# Mutating an antibody Fv against a Campylobacter polysaccharide pyruvyl transferase family protein

Target sequence: MNKKYITINFPTDQYKNQNINVLKEVIDICMYFADKNYYIVFVPHIFIDMDFINKVLKNAPHYISRNFIKVAPMIQGDIGTNYLCSIYKYSKLNITGRLHANIASIVSGVPTIGLNVINDRVKSIYQSIDSDSSCVELEENFSKKIINYNNCINYKKIKELKEDTMNKYQLFFKNNGLI

Starting Fv, numbered sequentially along each chain: VH: EVQLQQSGPELVKPGASVKMSCKASGYGALKYLYHWVKQKPGQGLEWIGYIDMEFGIVKYNEKFKGKATLTSDKSSSTAYMELSSLTSEDSAVYYCARDDPLLYWGQGTLVTVSA VL: DIVMTQSPATLSVTPGDRVSLSCRASQSIGNHLHWYRQKSHESPRLLIKYASTLESGIPSRFSGSGSGSDFTLSINSVEPEDVGVYYCQNRHGLILTFGSGTKLEIK

Structure prediction before any mutation:
Amino acid sequence: MNKKYITINFPTDQYKNQNINVLKEVIDICMYFADKNYYIVFVPHIFIDMDFINKVLKNAPHYISRNFIKVAPMIQGDIGTNYLCSIYKYSKLNITGRLHANIASIVSGVPTIGLNVINDRVKSIYQSIDSDSSCVELEENFSKKIINYNNCINYKKIKELKEDTMNKYQLFFKNNGLI
Amino acid sequence: EVQLQQSGPELVKPGASVKMSCKASGYGALKYLYHWVKQKPGQGLEWIGYIDMEFGIVKYNEKFKGKATLTSDKSSSTAYMELSSLTSEDSAVYYCARDDPLLYWGQGTLVTVSA
Amino acid sequence: DIVMTQSPATLSVTPGDRVSLSCRASQSIGNHLHWYRQKSHESPRLLIKYASTLESGIPSRFSGSGSGSDFTLSINSVEPEDVGVYYCQNRHGLILTFGSGTKLEIK
Repeated sequence: MNKKYITINFPTDQYKNQNINVLKEVIDICMYFADKNYYIVFVPHIFIDMDFINKVLKNAPHYISRNFIKVAPMIQGDIGTNYLCSIYKYSKLNITGRLHANIASIVSGVPTIGLNVINDRVKSIYQSIDSDSSCVELEENFSKKIINYNNCINYKKIKELKEDTMNKYQLFFKNNGLI
Repeated sequence: EVQLQQSGPELVKPGASVKMSCKASGYGALKYLYHWVKQKPGQGLEWIGYIDMEFGIVKYNEKFKGKATLTSDKSSSTAYMELSSLTSEDSAVYYCARDDPLLYWGQGTLVTVSA
Repeated sequence: DIVMTQSPATLSVTPGDRVSLSCRASQSIGNHLHWYRQKSHESPRLLIKYASTLESGIPSRFSGSGSGSDFTLSINSVEPEDVGVYYCQNRHGLILTFGSGTKLEIK
């Protein structure tokens, strides 16, 4: 039986002065999906993203770290778009705070939750495609919002978001190697 | 050496609550999940739920939601279970055990609910 | 929910007998199956982990076999100390399920 997975990208370098409970919230998400027998695949986009991933691996219960948490290979080169899309393609949910990761995930047709961490660039993308509810603030209990979103995924809406994002951000995709 | 020391037996009245403890020893005790298991006299084992002591993350068997409450004190490596609104159906031995597999078990806490 | 069915409920044997205890899962669980023995007035003790791996310190007369949904615990030559109740236990994700138990007794 093929095991399902979700993908998580946390932008370590955008995490100044964050609530120390962010680690607990992410581990809560990991355990929620482990309870459902999913892998949790952490996807680093830049080398510093490994700092948070290492914290998760160190602090999660041993059984979770050993059996449920996976780390995707770091994508090399000047174009990682196809590799990002291939990693995300079969993900059941992508949770990310990086601008390019959000856009890559949405255009891949994957259910996506954006994390609005330091500034409003991620939030602005979701506002521009009329999907504010798919962007969460990095605040206490954000794990609950992500879990609630996962229970209510509308795949017709996911397709509409993909198409709208392709149309509205075509120049952004070109300039960042997405097309 | 890993040991799970549970609190002593409890005799309680119907409608009351009881809170029991499970103190874990050994290196890395906080890096494991701790499970609670019920066994009525002469009956089998029934899983109640688990707790992560480091962060207080819990999961309950649906049968025990509202009956059992799991908490922890990470500074003492102690897990707690509180049972509320006690009835005679709650009379049992309650075990804690360390995940995975359940190699290390506490000695059990006997709860007797008597009018 | 996964249901673990153990058979027989009670098994009466003579020392030296070879016995087999059955555990069946309501769906495939791979090798996520553990076996425990509980002696009277004691906590359960792990015997076999992951269907077939003998736990350290458990006598070699105990063995486990099976995968998927059908599992067997075997005792090659029963000794009087083997009296007790034997439970199988599944793990699915982080959720645990115990079987109903098989009581092993000496005639």

All structures and binding effects described here come from computation rather than measurement.

## Variant 1

Asparagine goes in place of heavy Asp52, and glutamine in place of heavy Glu54. The predicted change in binding over the starting design is an increase.

Both CDR-H2 acids become neutral amides. Heavy Glu54 only grazes target Asn59, whereas glutamine hydrogen-bonds to it. Heavy residue 52 stays against target Met31 but leaves Pro61. The new bond may help, as may removing charge beside nonpolar side chains. This variant becomes the parent, the design to which further mutations are added and compared.

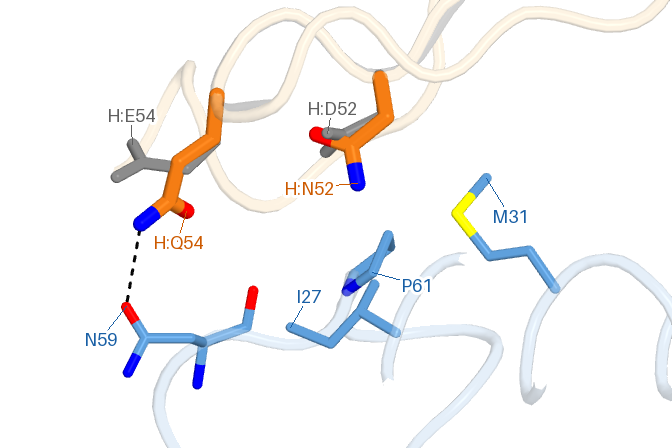
Heavy Asn52 and Gln54 near target Ile27, Met31, Asn59 and Pro61, with old side chains gray, new ones orange and target residues blue. Throughout, dashed lines are the polar contacts of just the one model drawn; the text follows the consensus of the predictions, so the two can differ.

## Variant 2

Carrying serine in place of heavy Tyr32 and methionine in place of heavy Phe55, the binder falls far short of the parent in predicted binding.

In CDR-H1, tyrosine rests against target His62, while the small serine finds no lasting partner. In CDR-H2, phenylalanine covers target Leu23, Lys24 and Ile27, but methionine misses Leu23. Packing also disappears between heavy Lys31 and target His62, and between heavy Leu33 and target Met31. Removing both rings apparently loosens the surrounding interface.

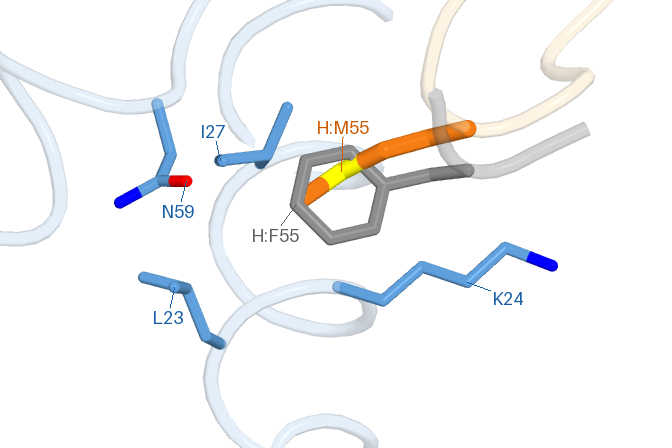
Methionine in place of heavy Phe55, with target Leu23, Lys24, Ile27 and Asn59.

## Variant 3

With histidine in place of heavy Phe55 and tyrosine in place of light Arg91, the Fv is expected to bind far less readily.

In the parent, heavy Phe55 lies on the target helix bearing Leu23 and Ile27, and light Arg91, in CDR-L3, leans on target Tyr63. The variant cannot be placed reliably, so its contacts are unknown. A smaller, more polar ring may suit that helix poorly, but either mutation could be responsible.

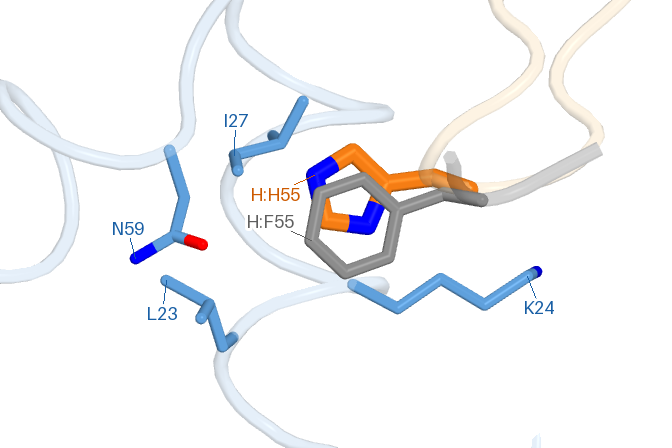
Histidine in place of heavy Phe55, overlaid on the parent's pose, with target Leu23, Lys24, Ile27 and Asn59.

## Variant 4

Glutamate goes in place of heavy Asp99, and threonine in place of light Ile95. Computed affinity is on par with the parent, which is retained.

Either acid at heavy 99, in CDR-H3, merely brushes target Tyr63. Light Thr95 bonds to target Asp35 through both side chain and backbone, where isoleucine hardly reaches it, and the light Leu94 backbone joins in. Extra hydrogen bonds need not pay, perhaps because these groups give up bonds to water to form them.

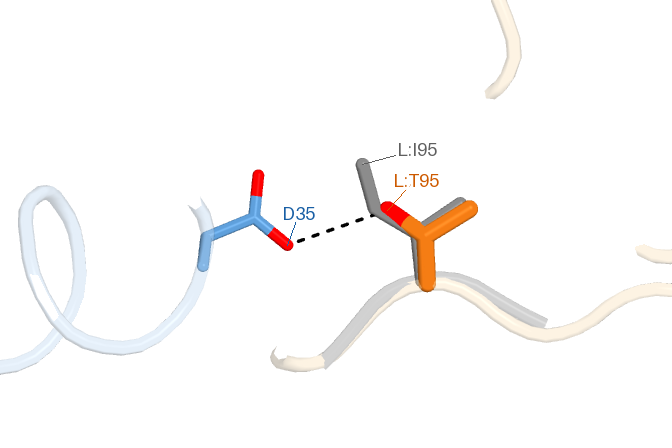
Threonine in place of light Ile95, with target Asp35.

## Variant 5

If you put isoleucine in place of both heavy Leu33 and heavy Phe55, predicted binding drops sharply.

The parent's leucine contacts target Met31 and Pro61, and its phenylalanine spans target Leu23, Lys24 and Ile27. No trustworthy arrangement emerges for the variant. Both sites remain nonpolar, which suggests that shape matters at one or both.

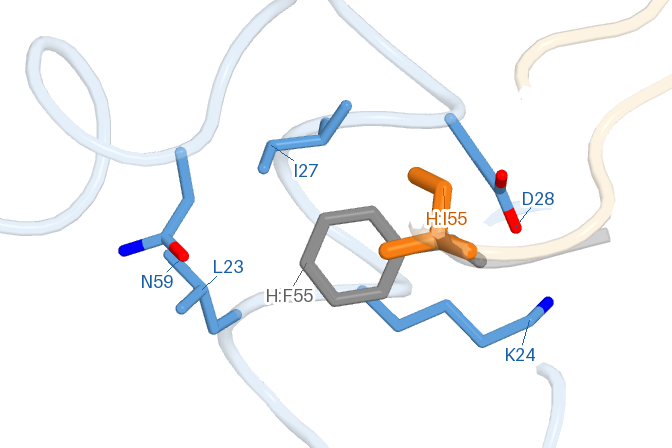
Isoleucine in place of heavy Phe55, with target Leu23, Lys24, Ile27, Asp28 and Asn59.

## Variant 6

Asparagine in place of heavy Asp100, with aspartate in place of light Gly93, greatly diminishes modelled affinity.

Heavy Asp100 sits against target Tyr63 in the parent, while light Gly93 skims target Ala34, Asp35, Asn37, Tyr63 and Phe68. The variant's binding geometry is uncertain. Aspartate might crowd this close approach or repel target Asp35, although the lost CDR-H3 charge could also matter.

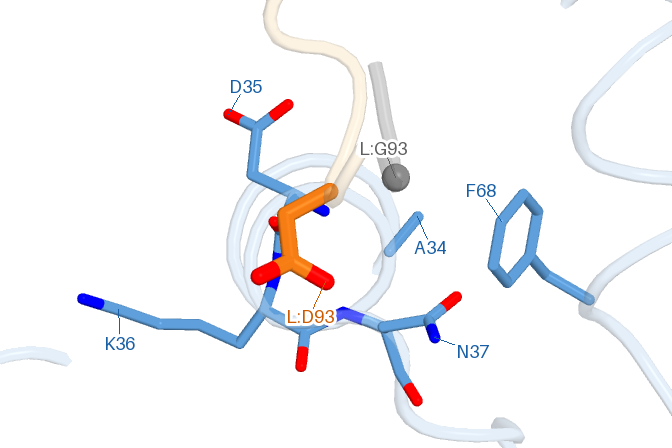
Aspartate in place of light Gly93, overlaid on the parent's pose, with target Ala34, Asp35, Lys36, Asn37 and Phe68.

## Variant 7

For asparagine in place of heavy Gly28 and leucine in place of heavy Phe55, the predicted effect on binding is a decrease.

Asparagine adds a glancing touch on target His62, where glycine has no steady contact. Leucine, like methionine earlier, keeps target Lys24 and Ile27 but loses Leu23, and heavy Lys59 comes off target Asp35. The recurring loss suggests that phenylalanine's reach matters, though it is never mutated alone.

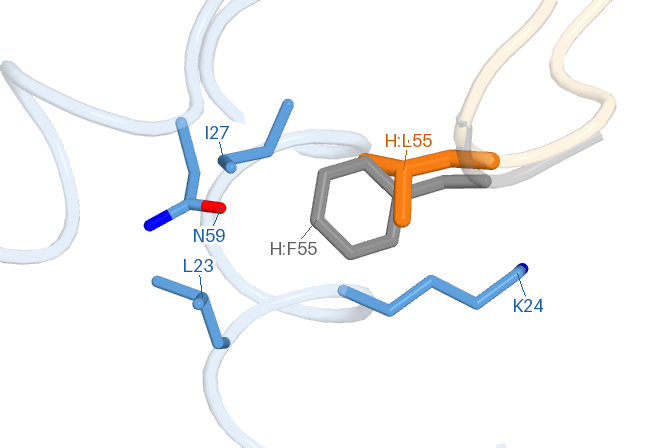
Leucine in place of heavy Phe55, with target Leu23, Lys24, Ile27 and Asn59.

## Variant 8

This binder carries arginine in place of heavy Lys31 and aspartate in place of light His92, and it outperforms the parent in predicted binding.

Heavy Lys31 donates a hydrogen bond to the backbone of target Lys58. Arginine's broad guanidinium group reaches the backbones of target Leu57, Lys58 and Ala60, at a helix end where carbonyls are typically available. It also packs along target Lys58 and Asn59 while preserving the His62 contacts.

Light Asp92 turns histidine's packing on target Asn37 into a hydrogen bond, and the backbones of light Gly93 and Leu94 bond to target Asn37 and Asp35, respectively. Either mutation may supply the gain, and both pass into the new parent.

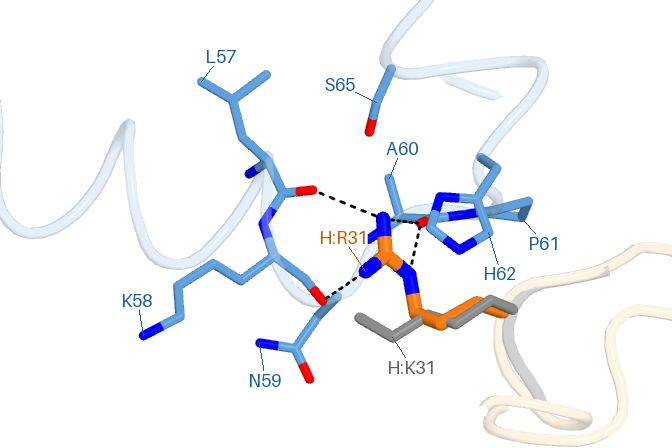
Arginine in place of heavy Lys31, with target Leu57, Lys58, Asn59, Ala60, Pro61, His62 and Ser65.

## Variant 9

Given glycine in place of heavy Pro101, the Fv is predicted to bind more readily.

Proline makes no persistent contact, and glycine only skirts target Tyr63 and Arg66. The larger change is next door, where heavy Asp100 trades packing on target Tyr63 for a salt bridge with Arg66. Removing proline's backbone constraint plausibly lets CDR-H3 settle more favorably. Glycine is carried forward into the parent.

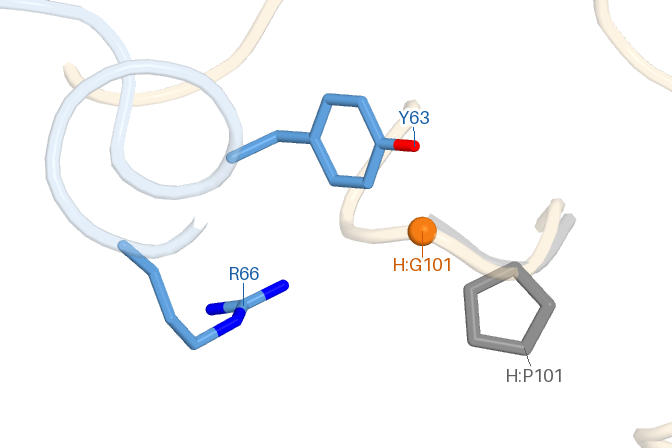
Glycine in place of heavy Pro101, with target Tyr63 and Arg66.

## Variant 10

Alanine goes in place of light Gly93, and aspartate in place of light Leu94. Computed affinity declines steeply relative to the parent.

Light Gly93 offers a backbone bond to target Asn37, and light Leu94 nestles among target Met31, Ala34, Asp35, Tyr63 and Ile64. No dependable complex is obtained for the variant. Burying an acid in this largely nonpolar pocket, beside target Asp35, would probably be costly.

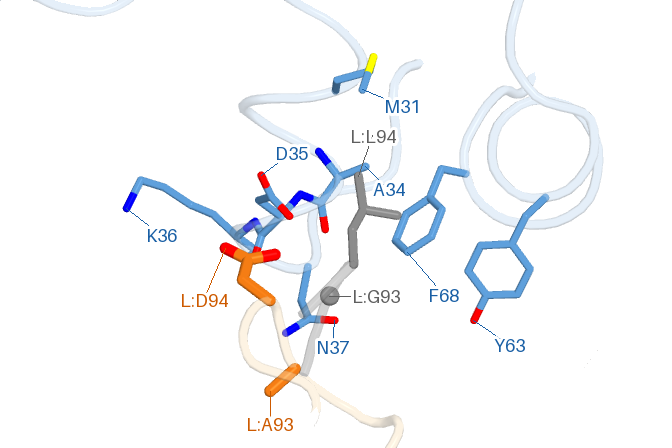
Light Ala93 and Asp94, overlaid on the parent's pose, with target Met31, Ala34, Asp35, Lys36, Asn37, Tyr63 and Phe68.

## Variant 11

If you put leucine in place of heavy Tyr32, predicted binding stays about level, and the parent is kept.

Tyrosine's packing on target His62 dwindles to a light touch, and the salt bridge from heavy Asp100 to target Arg66 disappears. Neither seems essential here, so the bridge alone may not explain the benefit of replacing heavy Pro101.

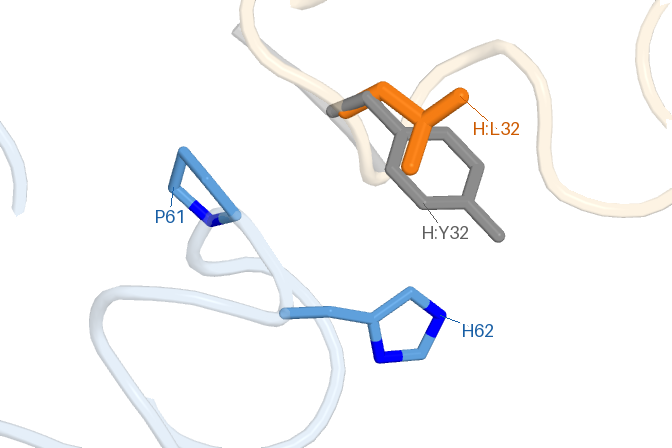
Leucine in place of heavy Tyr32, with target Pro61 and His62.

## Variant 12

Leucine in place of heavy Gly101, with asparagine in place of light Arg91, severely reduces modelled affinity.

Leucine still brushes target Tyr63 but not Arg66, and heavy Asp100 loses its salt bridge. Light Asn91 hydrogen-bonds to target Tyr63 instead of packing against it. Since the bridge appears dispensable in variant 11, lost arginine packing or added bulk in CDR-H3 is the likelier cause.

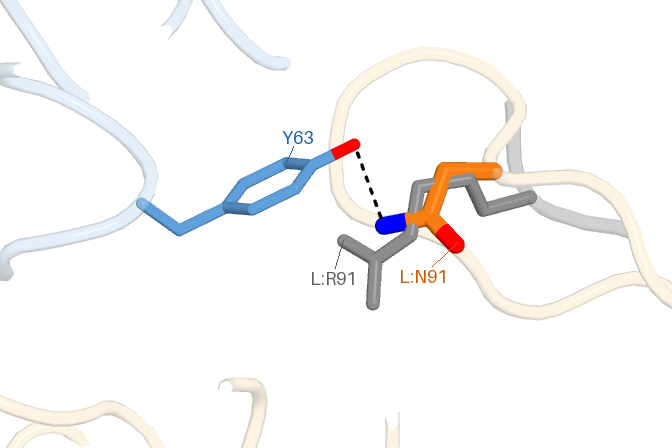
Asparagine in place of light Arg91, with target Tyr63.

## Variant 13

For tyrosine in place of heavy Ile57 and threonine in place of heavy Gly101, essentially no change in binding is predicted. The parent stands.

Isoleucine covers target Ile27, Asp28 and Met31, and tyrosine shifts along that helix, exchanging Ile27 for target Tyr32. Heavy Asn52 moves from target Met31 to Pro61, heavy Phe55 leaves target Asn59, and light Leu94 leaves target Met31. These changes may balance out. Threonine makes no stable contact, and its acceptance suggests that heavy 101 need not be glycine.

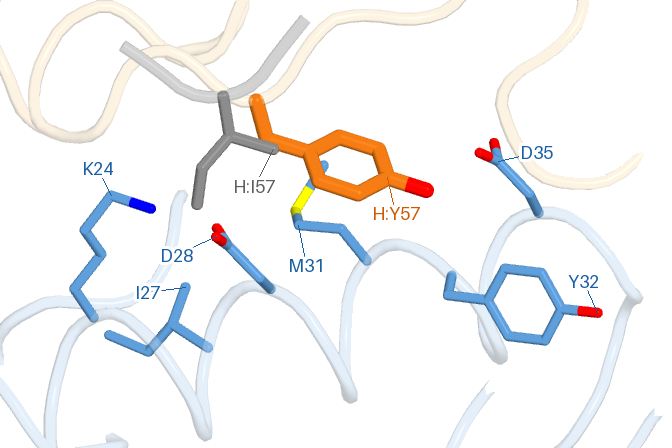
Tyrosine in place of heavy Ile57, with target Lys24, Ile27, Asp28, Met31, Tyr32 and Asp35.

## Variant 14

With alanine in place of light Gly93 and serine in place of light Leu94, the Fv is expected to bind much less readily.

Alanine rests on target Asn37 without glycine's backbone bond. Serine hydrogen-bonds to target Asp35 but surrenders all of leucine's packing. New contacts with target Tyr63, from heavy Asp99 and the light Arg91 backbone, do not compensate. An emptied pocket is a plausible cause, though alanine may contribute.

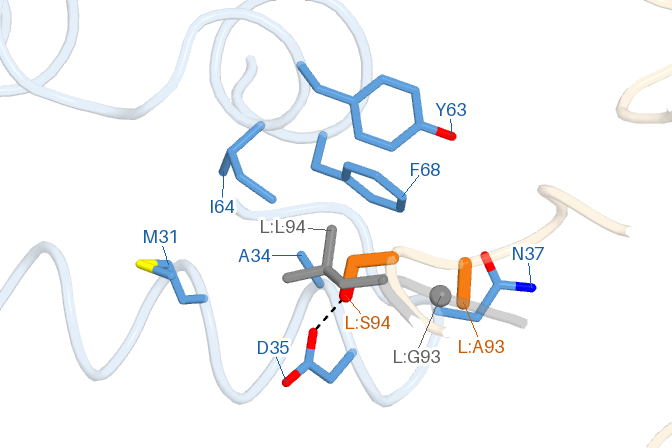
Light Ala93 and Ser94, with target Met31, Ala34, Asp35, Asn37, Tyr63, Ile64 and Phe68.

## Variant 15

With phenylalanine in place of light Leu94, computed affinity declines relative to the parent.

The ring retains most of leucine's contacts but misses target Met31. Heavy Tyr50 loses both its packing and its hydrogen bond with target Asp35, and light Gly93 loses its bond to target Asn37. This lone mutation suggests that the pocket selects for shape, with a larger ring displacing its neighbors.

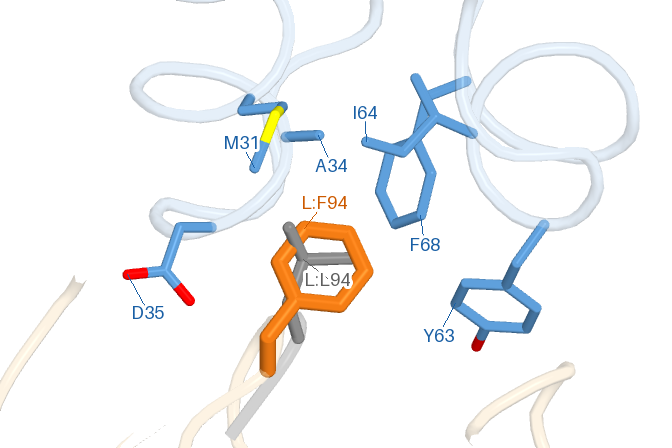
Phenylalanine in place of light Leu94, with target Met31, Ala34, Asp35, Tyr63, Ile64 and Phe68.

## Variant 16

Isoleucine in place of heavy Leu33, with glutamate in place of light Asp92, seems to leave predicted affinity intact. Neither is carried forward.

Isoleucine keeps target Pro61 and adds Met31. The longer acid gives up the bond to target Asn37 and only grazes Asp35. Light Gly93 also releases target Asn37, and heavy Lys59 leaves target Asp35. The added packing may offset these losses, or they may simply matter little.

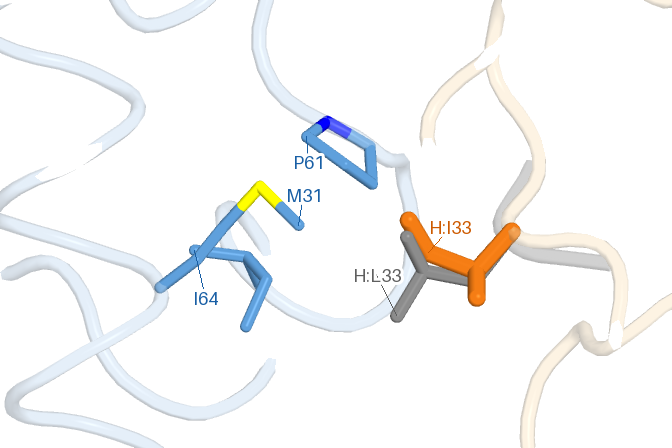
Isoleucine in place of heavy Leu33, with target Met31, Pro61 and Ile64.

## What this target wants from a binder

The best design is variant 9, predicted to bind far better than the start. It carries heavy Arg31, Asn52, Gln54 and Gly101, together with light Asp92.

Final sequence: VH: EVQLQQSGPELVKPGASVKMSCKASGYGALRYLYHWVKQKPGQGLEWIGYINMQFGIVKYNEKFKGKATLTSDKSSSTAYMELSSLTSEDSAVYYCARDDGLLYWGQGTLVTVSA VL: DIVMTQSPATLSVTPGDRVSLSCRASQSIGNHLHWYRQKSHESPRLLIKYASTLESGIPSRFSGSGSGSDFTLSINSVEPEDVGVYYCQNRDGLILTFGSGTKLEIK

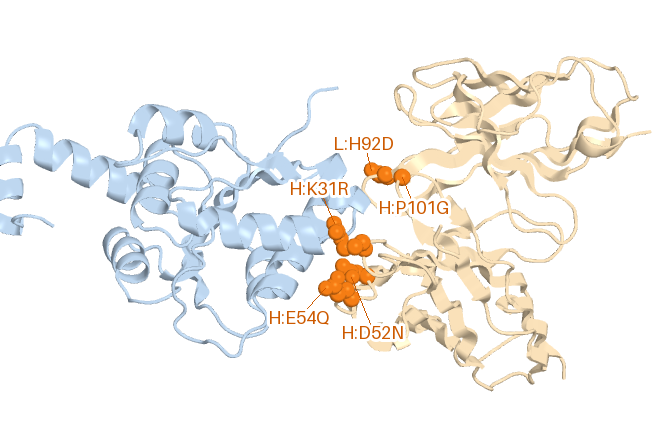
The whole final complex, with the target pale blue, the binder pale orange and side chains that differ from the start as orange spheres.

The predictions favor two well-fitted nonpolar anchors: leucine at light 94, between target Met31 and Tyr63, and phenylalanine at heavy 55, reaching target Leu23. The evidence for phenylalanine comes only from paired mutations. Heavy Tyr50 and Ile57 add packing around target Met31, and light Arg91 lies against target Tyr63.

Around these, the favored combination has arginine at heavy 31 to engage the target backbone, neutral amides at heavy 52 and 54, and an acid at light 92. Glycine is preferred to proline at heavy 101. Heavy 32, 33 and 57 appear to tolerate some other hydrophobic side chains.

The predictions argue against replacing heavy Phe55 or making light 94 polar or bulkier. Light Gly93 is safest left alone, although its role is never isolated. Added hydrogen bonds do not reliably improve predicted binding, especially when they come at the expense of packing.